# Fitting a minibinder to a DUF2569 family protein

The binder covers a largely hydrophobic, helical surface of a DUF2569 family protein from Pseudomonadota. Leucines and isoleucines dominate the patch, alongside a few aromatic, polar and charged side chains.

Target sequence: MAKNPYISGVGGWLGFLIFGLTILSPLSGFGKLSSEFRDALEQFPQLAGNSQWQNYKLMSWLIFTTSAVISFSAGYRLWKAHFNESVRFAILALWLAGPLANILYMASAFLIFGDSVGGNATAKMIGGTIASCVAAGIWTAYLMRSVRVRNTYNLPYSGQ

Starting binder, 81 residues: GEDEIEEIIIKLLQLILTTMIIIVIQNAKEKGKSPEEIKKIIKILIIIKKFLTYLIKILIDFVFDKETEEEKKEKKKKKKE

Folding the sequences together gives this model.
């Protein structure tokens, strides 16, 4: 029987990605969003009764929750289901939970607040979207080119 | 399967976009905008919704290599030797 000494399994950058998708991203996203809302109310207490602010928070939590579920699912599949489909779903999740989510946050801000969104806030949101595209691209390239990923998830004789 | 996952993702996107449209319409009515202004806003939102849905479908097709799977099934189905 031929031995298959190879780099395989959860480790290295793959382990970090799985941890990031399942735990770090949902927790840090929740904390960041909560903190931003708290800081906004501290600076502008009148927002507490403002219906546009409440709608913005609703949209933000809806976008976040969807992104967090997708991200967790991707990390969990990478951890437990070692098939090529898990890698493909992880790539999808990176683009949905990063760039798309940032675009949706930005759209929500402009559609609810309109002319109240300043140029500095606009630049920050565009910058964040670009950064998320870069991050998604780097991880996508990693998932497509890594020997560890190929060995862990690609079963050449499988009909899938 | 992957078709079910695609359907769920599209439904979640539609939920987010529909909620956003409802909120924008409600805000426009509260600000006293005319029906014509509201209709213009709705038209823009529908265009954005279609564009985002199209981008997601392209991304899903690329990620899951759907053409290759269909090509493989078509070749097997049309197998004559």
């Amino acid at each position: 029987m031929a031995k298959n000494p190879y780099i395989s399994g959860v480790g290295g950058w793959l382990g970090f990605l799985i941890f990031g998708l399942t735990i770090l991203s949902p927790l840090s996203g929740f904390g960041k969003l909560s903190s931003e809302f708290r800081d906004a109310l501290e600076q502008f207490p009148q927002l507490a009764g403002n219906s546009q602010w409440q709608n913005y928070k609703l949209m933000s939590w809806l976008i976040f929750t969807t992104s967090a579920v997708i991200s967790f699912s991707a990390g969990y599949r990478l951890w437990k289901a070692h098939f090529n489909e898990s890698v493909r779903f992880a790539i999808l999740a990176l683009w949905l939970a990063g760039p798309l989510a940032n675009i949706l946050y930005m759209a929500s801000a402009f559609l609810i607040f309109g002319d109240s969104v300043g140029g500095n806030a606009t630049a920050k949101m565009i910058g964040g979207t670009i950064a998320s595209c870069v991050a998604a691209g780097i991880w996508t390239a990693y998932l497509m080119r890594s020997v560890r990923v190929r060995n862990t998830y690609n079963l050449p004789y499988s009909g899938q | 399967g992957e078709d079910e996952i695609e359907e769920i993702i599209i439904k979640l996107l539609q939920l987010i976009l529909t909620t956003m449209i409802i909120i924008v319409i409600q805000n426009a009515k509260e600000k006293g905008k005319s029906p014509e202004e509201i209709k213009k806003i709705i038209k823009i939102l529908i265009i954005i919704k279609k564009f985002l849905t199209y981008l997601i479908k392209i991304l899903i097709d690329f990620v899951f290599d759907k053409e290759t799977e269909e090509e493989k099934k078509e070749k097997k189905k049309k197998k004559k030797e």

Binder helix 1 makes most of the contacts, and helix 2 supplies the rest. Every structure here is computed, and every statement about binding rests on a prediction of the interface rather than a measurement. Each candidate is built from and compared with the template, the best design so far.

## L45M/I56R

Can I order L45M/I56R without losing predicted binding?

Prediction: Yes, binding should hold about steady, and the template stays. Binder Leu45 and Ile56, in helix 2, touch target Leu111 and Leu100 respectively. Methionine and arginine's long hydrocarbon stem might serve similarly, but the candidate's placement is uncertain.

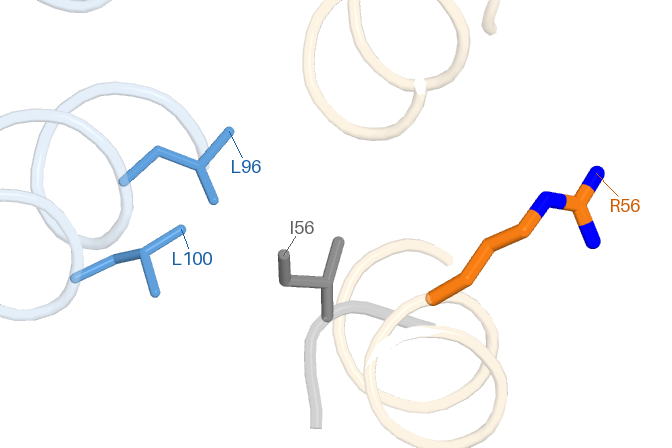
I56R near target Leu96 and Leu100, with the candidate laid onto the template's pose, the old side chain gray, the new one orange and target residues blue. Only one of the repeated predictions is pictured each time, with dashes for its possible hydrogen bonds; the text goes by what most predictions agree on, which may be fewer bonds.

## M20I/N27H

Is M20I/N27H worth pursuing for binding?

Prediction: No, it is expected to bind worse. In helix 1, binder Met20 rests against target Met59, Ser108 and Leu111, while binder Asn27 only grazes the surface. Branched isoleucine may fit less easily than flexible methionine, but no reliable pose emerges, and histidine could also be responsible.

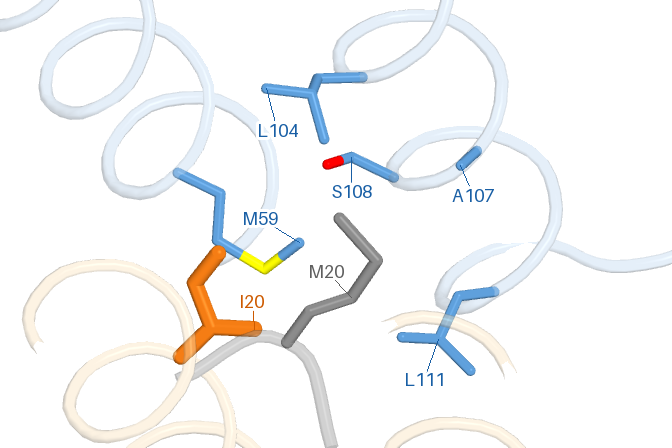
M20I beside target Met59, Ser108 and Leu111.

## I23M/L52M

How does I23M/L52M compare with the template in predicted affinity?

Prediction: It falls short. Binder Ile23 in helix 1 meets target Asn55, Met59 and Ile112; binder Leu52 in helix 2 brushes target Leu100 and Leu104. Two flexible methionines may cost more to hold in place, though their contacts are unresolved.

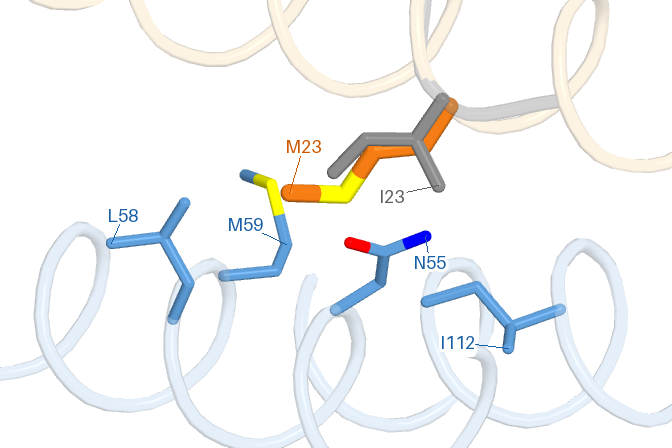
I23M beside target Asn55, Met59 and Ile112.

## V24L

Is V24L expected to improve, impair or maintain binding?

Prediction: It likely impairs binding. Binder Val24 in helix 1 sits against target Leu111. Leucine is also hydrophobic but longer, so crowding is plausible, with no dependable structure to confirm it.

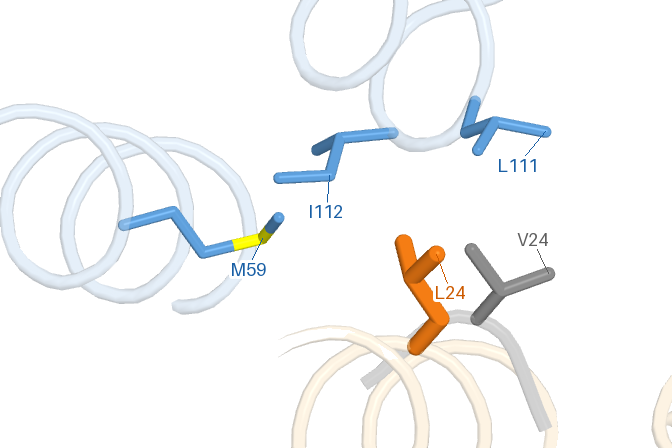
V24L near target Met59, Leu111 and Ile112.

## E69F

Is E69F something I'd regret ordering, binding-wise?

Prediction: Not really; modelled binding is about unchanged, and the template stays. Neither glutamate nor phenylalanine at this helix 3 position keeps contact with the target, which probably explains the result.

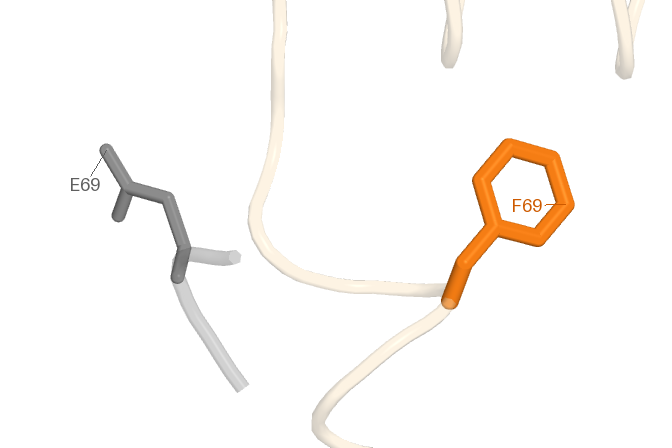
E69F, with the old binder laid onto the new pose and no target residue close enough to draw.

## I16Q

Can I order I16Q and expect to keep binding?

Prediction: No, binding likely drops. Binder Ile16 in helix 1 nestles among target Leu62, Ile63, Thr66 and Leu104. Glutamine's placement is uncertain, but its amide would probably find too few hydrogen-bond partners in this mostly nonpolar spot.

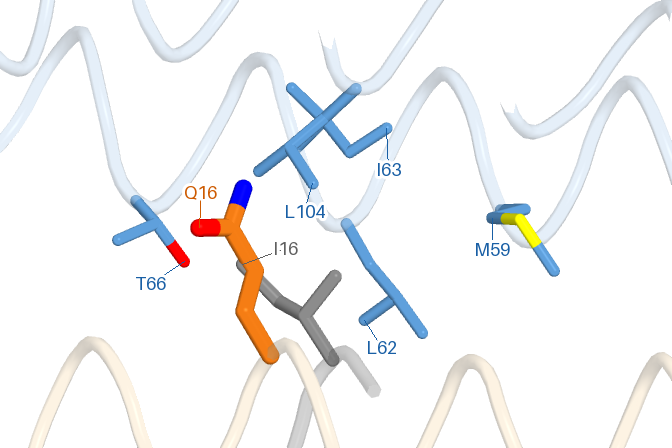
I16Q among target Leu62, Ile63, Thr66 and Leu104.

## I16A

Is I16A worth pursuing for binding?

Prediction: Not for binding, which is computed to be about the same, so the template keeps Ile16. Alanine only skims target Leu62 and Thr66. Nearby contacts shift: binder Ile9 trades target Leu96 for Phe89, binder Met20 trades target Ser108 for Ile63, binder Asn27 settles against target Ile112, and binder Thr19 leaves target Met59. The gains may offset the losses. Beside I16Q, this suggests that polarity costs more here than small size.

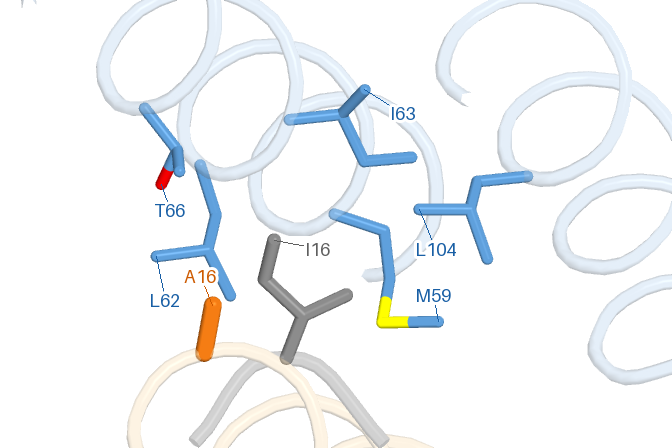
I16A among target Leu62, Ile63, Thr66 and Leu104.

## L12I/N27T

How does the modelled affinity of L12I/N27T compare with the template's?

Prediction: It is weaker. In helix 1, binder Leu12 contacts target Thr66, and binder Asn27 lightly touches target Gln52, Asn55 and Ile112. Both replacements branch next to the backbone, which may suit these sites poorly, but the pose is unsettled and neither is tested alone.

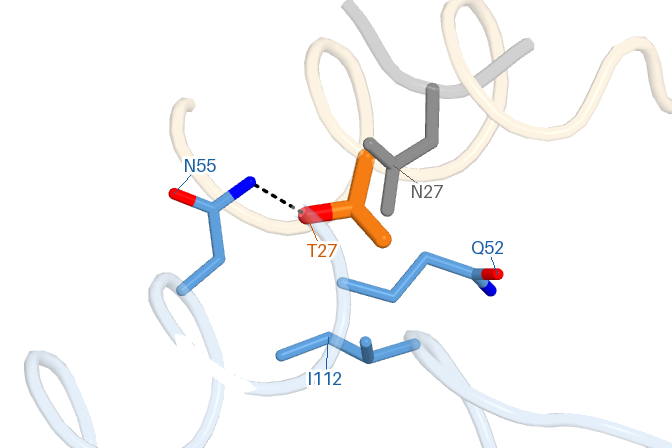
N27T near target Gln52, Asn55 and Ile112.

## E69T

Is E69T predicted to improve, impair or maintain binding?

Prediction: It likely maintains binding, and is not carried forward. Threonine, like the other residues tried at this helix 3 site, forms no lasting target contact. Binder Phe64 picks up target Phe89, without evident benefit.

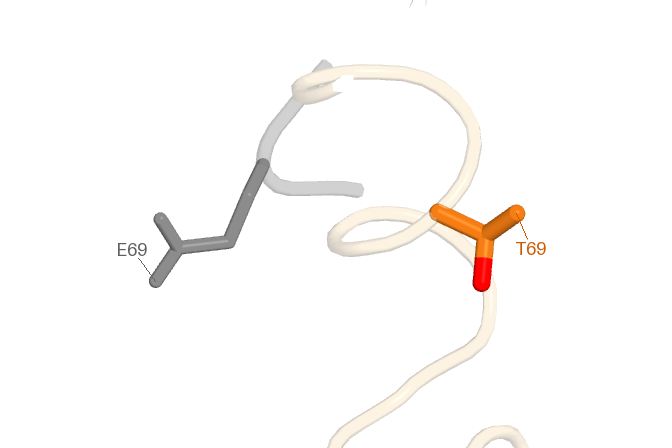
E69T, with the old binder overlaid on the new pose and no target residue within drawing range.

## T19E/F64W

Would I regret ordering T19E/F64W?

Prediction: Probably; computed binding gets worse. Binder Thr19 in helix 1 touches target Met59 and Leu62. Binder Phe64 in helix 2 lies against target Arg88 and Leu92, with a backbone hydrogen bond to that arginine. A charge beside nonpolar residues or an oversized ring could be at fault; the model cannot place either reliably.

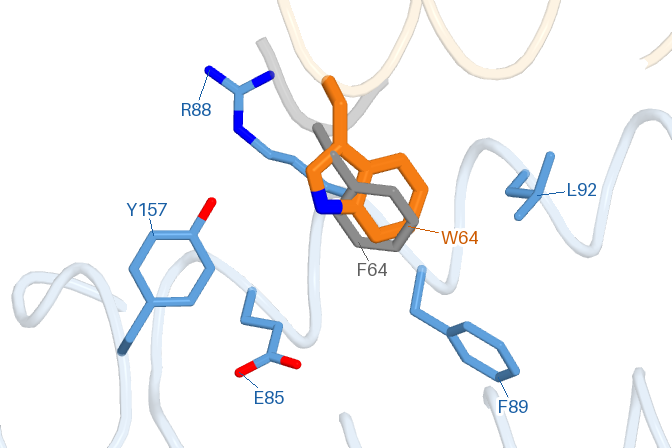
F64W near target Glu85, Arg88, Phe89 and Leu92.

## F64Y

Can I order F64Y without losing predicted binding?

Prediction: Yes, binding should improve, and F64Y enters the template. Binder Tyr64 stays against target Arg88 and gains target Glu85, giving up target Leu92 and the backbone hydrogen bond. Elsewhere, binder Asn27 closes on target Gln52, and binder Ile16 loses target Ile63. A hydroxyl-bearing ring may suit these charged neighbors, though the contacts alone do not explain the gain.

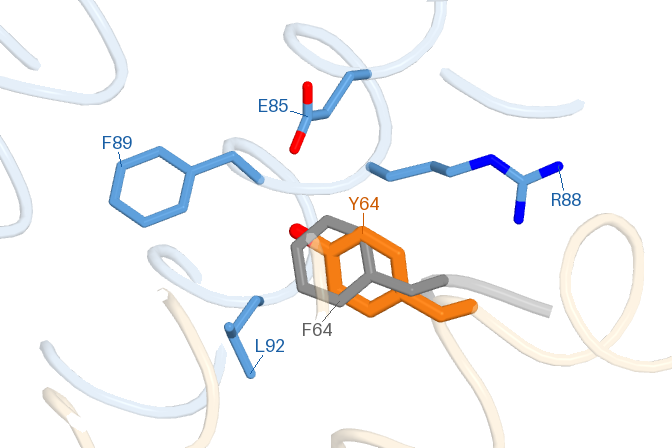
F64Y near target Glu85, Arg88, Phe89 and Leu92.

## M20Y/N27H

Is M20Y/N27H worth pursuing for binding?

Prediction: No, it is expected to bind far worse. In this template, binder Met20 contacts target Met59, Ala107, Ser108 and Leu111. Binder Asn27 meets target Gln52 and hydrogen-bonds to the backbone of target Ile112. Tyrosine may overfill its site, and histidine may break that bond, but no trustworthy pose supports either idea.

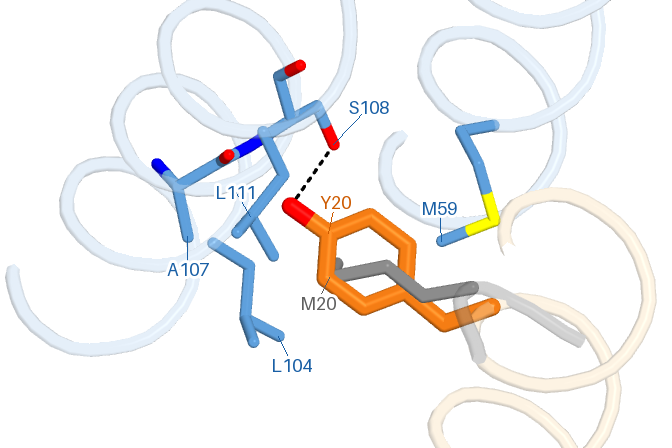
M20Y beside target Met59, Ala107, Ser108 and Leu111.

## M20L

How does M20L compare with the template in predicted affinity?

Prediction: It outperforms the template and replaces it. Binder Leu20 keeps target Met59, Ser108 and Leu111 and exchanges Ala107 for Ile112, while binder Glu30 loses a hydrogen bond to target Ser51. Leucine may fit this leucine- and isoleucine-lined site better, being less flexible than methionine, smaller than tyrosine and branched farther out than isoleucine.

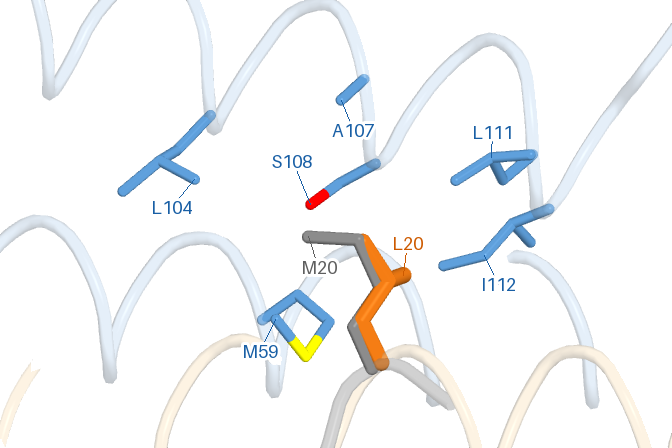
M20L beside target Met59, Ser108, Leu111 and Ile112.

## L45E/E67A

Is L45E/E67A expected to improve, impair or maintain binding?

Prediction: It likely impairs binding severely. Binder Leu45 rests on target Leu111, and binder Glu67, in a loop, forms a salt bridge with target Arg88. The substitutions put a charge at a hydrophobic contact and remove one from an ion pair. Either could hurt, and the resulting arrangement is unclear.

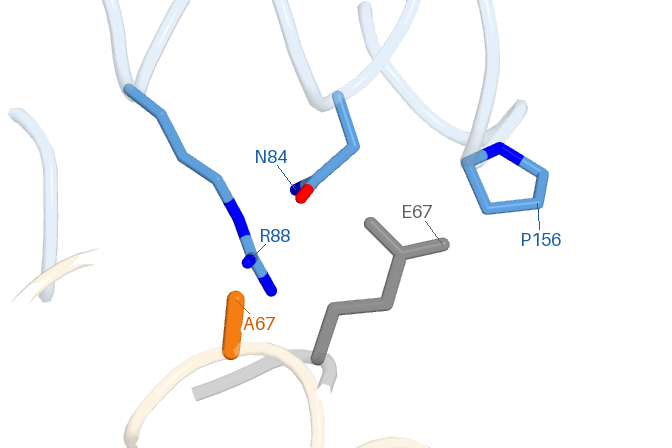
E67A near target Asn84, Arg88 and Pro156, with the candidate laid onto the template's pose.

## L13F/V63A

Is L13F/V63A something I'd regret ordering?

Prediction: No, modelled binding improves greatly, and both substitutions are kept. In helix 1, binder Leu13 hardly reaches target Leu104, whereas Phe13 spans target Thr66, Ile70, Leu96, Leu100 and Leu104. In helix 2, binder Val63 touches target Arg88 and Ile91; alanine touches Ile91 and Leu92.

Binder Glu2 gains a salt bridge with target Arg77 and contact with Glu85, and binder Ile9 gains target Phe89. Binder Ile16, Leu59 and Glu67 lose packing against target Leu104, Leu92 and Arg88 respectively. The ring plausibly fills an underused hydrophobic hollow while alanine lets helix 2 settle, but their contributions cannot be separated.

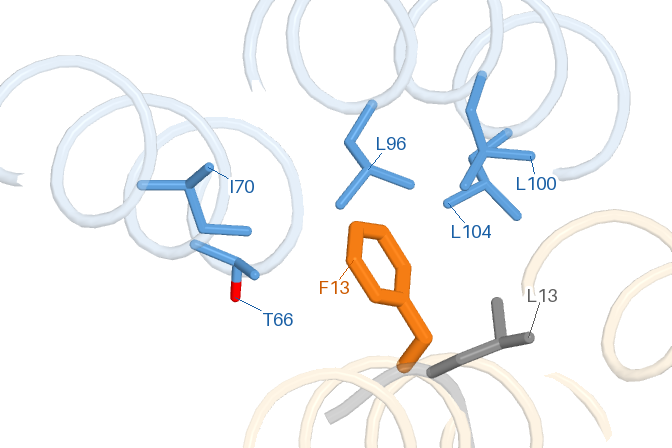
L13F among target Thr66, Ile70, Leu96, Leu100 and Leu104.

## What this target wants

The best design carries L13F/M20L/V63A/F64Y. It is predicted to bind far better than the start, with a confidently modelled interface.

Final sequence: GEDEIEEIIIKLFQLILTTLIIIVIQNAKEKGKSPEEIKKIIKILIIIKKFLTYLIKILIDFAYDKETEEEKKEKKKKKKE

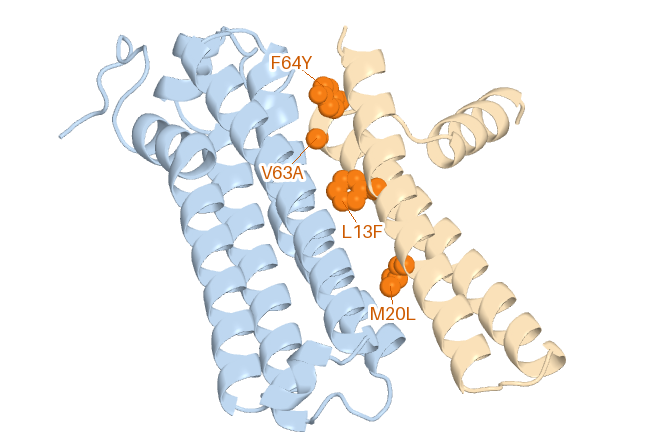
The whole final complex, with the target pale blue, the binder pale orange and side chains that differ from the start as orange spheres.

The predictions favor a hydrophobic face on binder helix 1, built from Ile5, Ile9, Leu12, Phe13, Ile16, Leu20, Ile23 and Val24 and supported by Leu45, Ile56, Leu59, Ile60 and Phe62 in helix 2. They favor leucine at 20, and an aromatic ring at 13 paired with a small residue at 63. Where the target turns charged, binder Glu2 pairs with target Arg77, and binder Tyr64 lies against target Arg88.

Binder position 69 offers no predicted gain, and 16 tolerates alanine. The predictions argue against polar glutamine at 16 and the longer leucine at 24. Less certainly, because these substitutions come in pairs, they discourage glutamate at 19 or 45, isoleucine or tyrosine at 20, methionine at 23, tryptophan at 64, and replacing Asn27 or Glu67.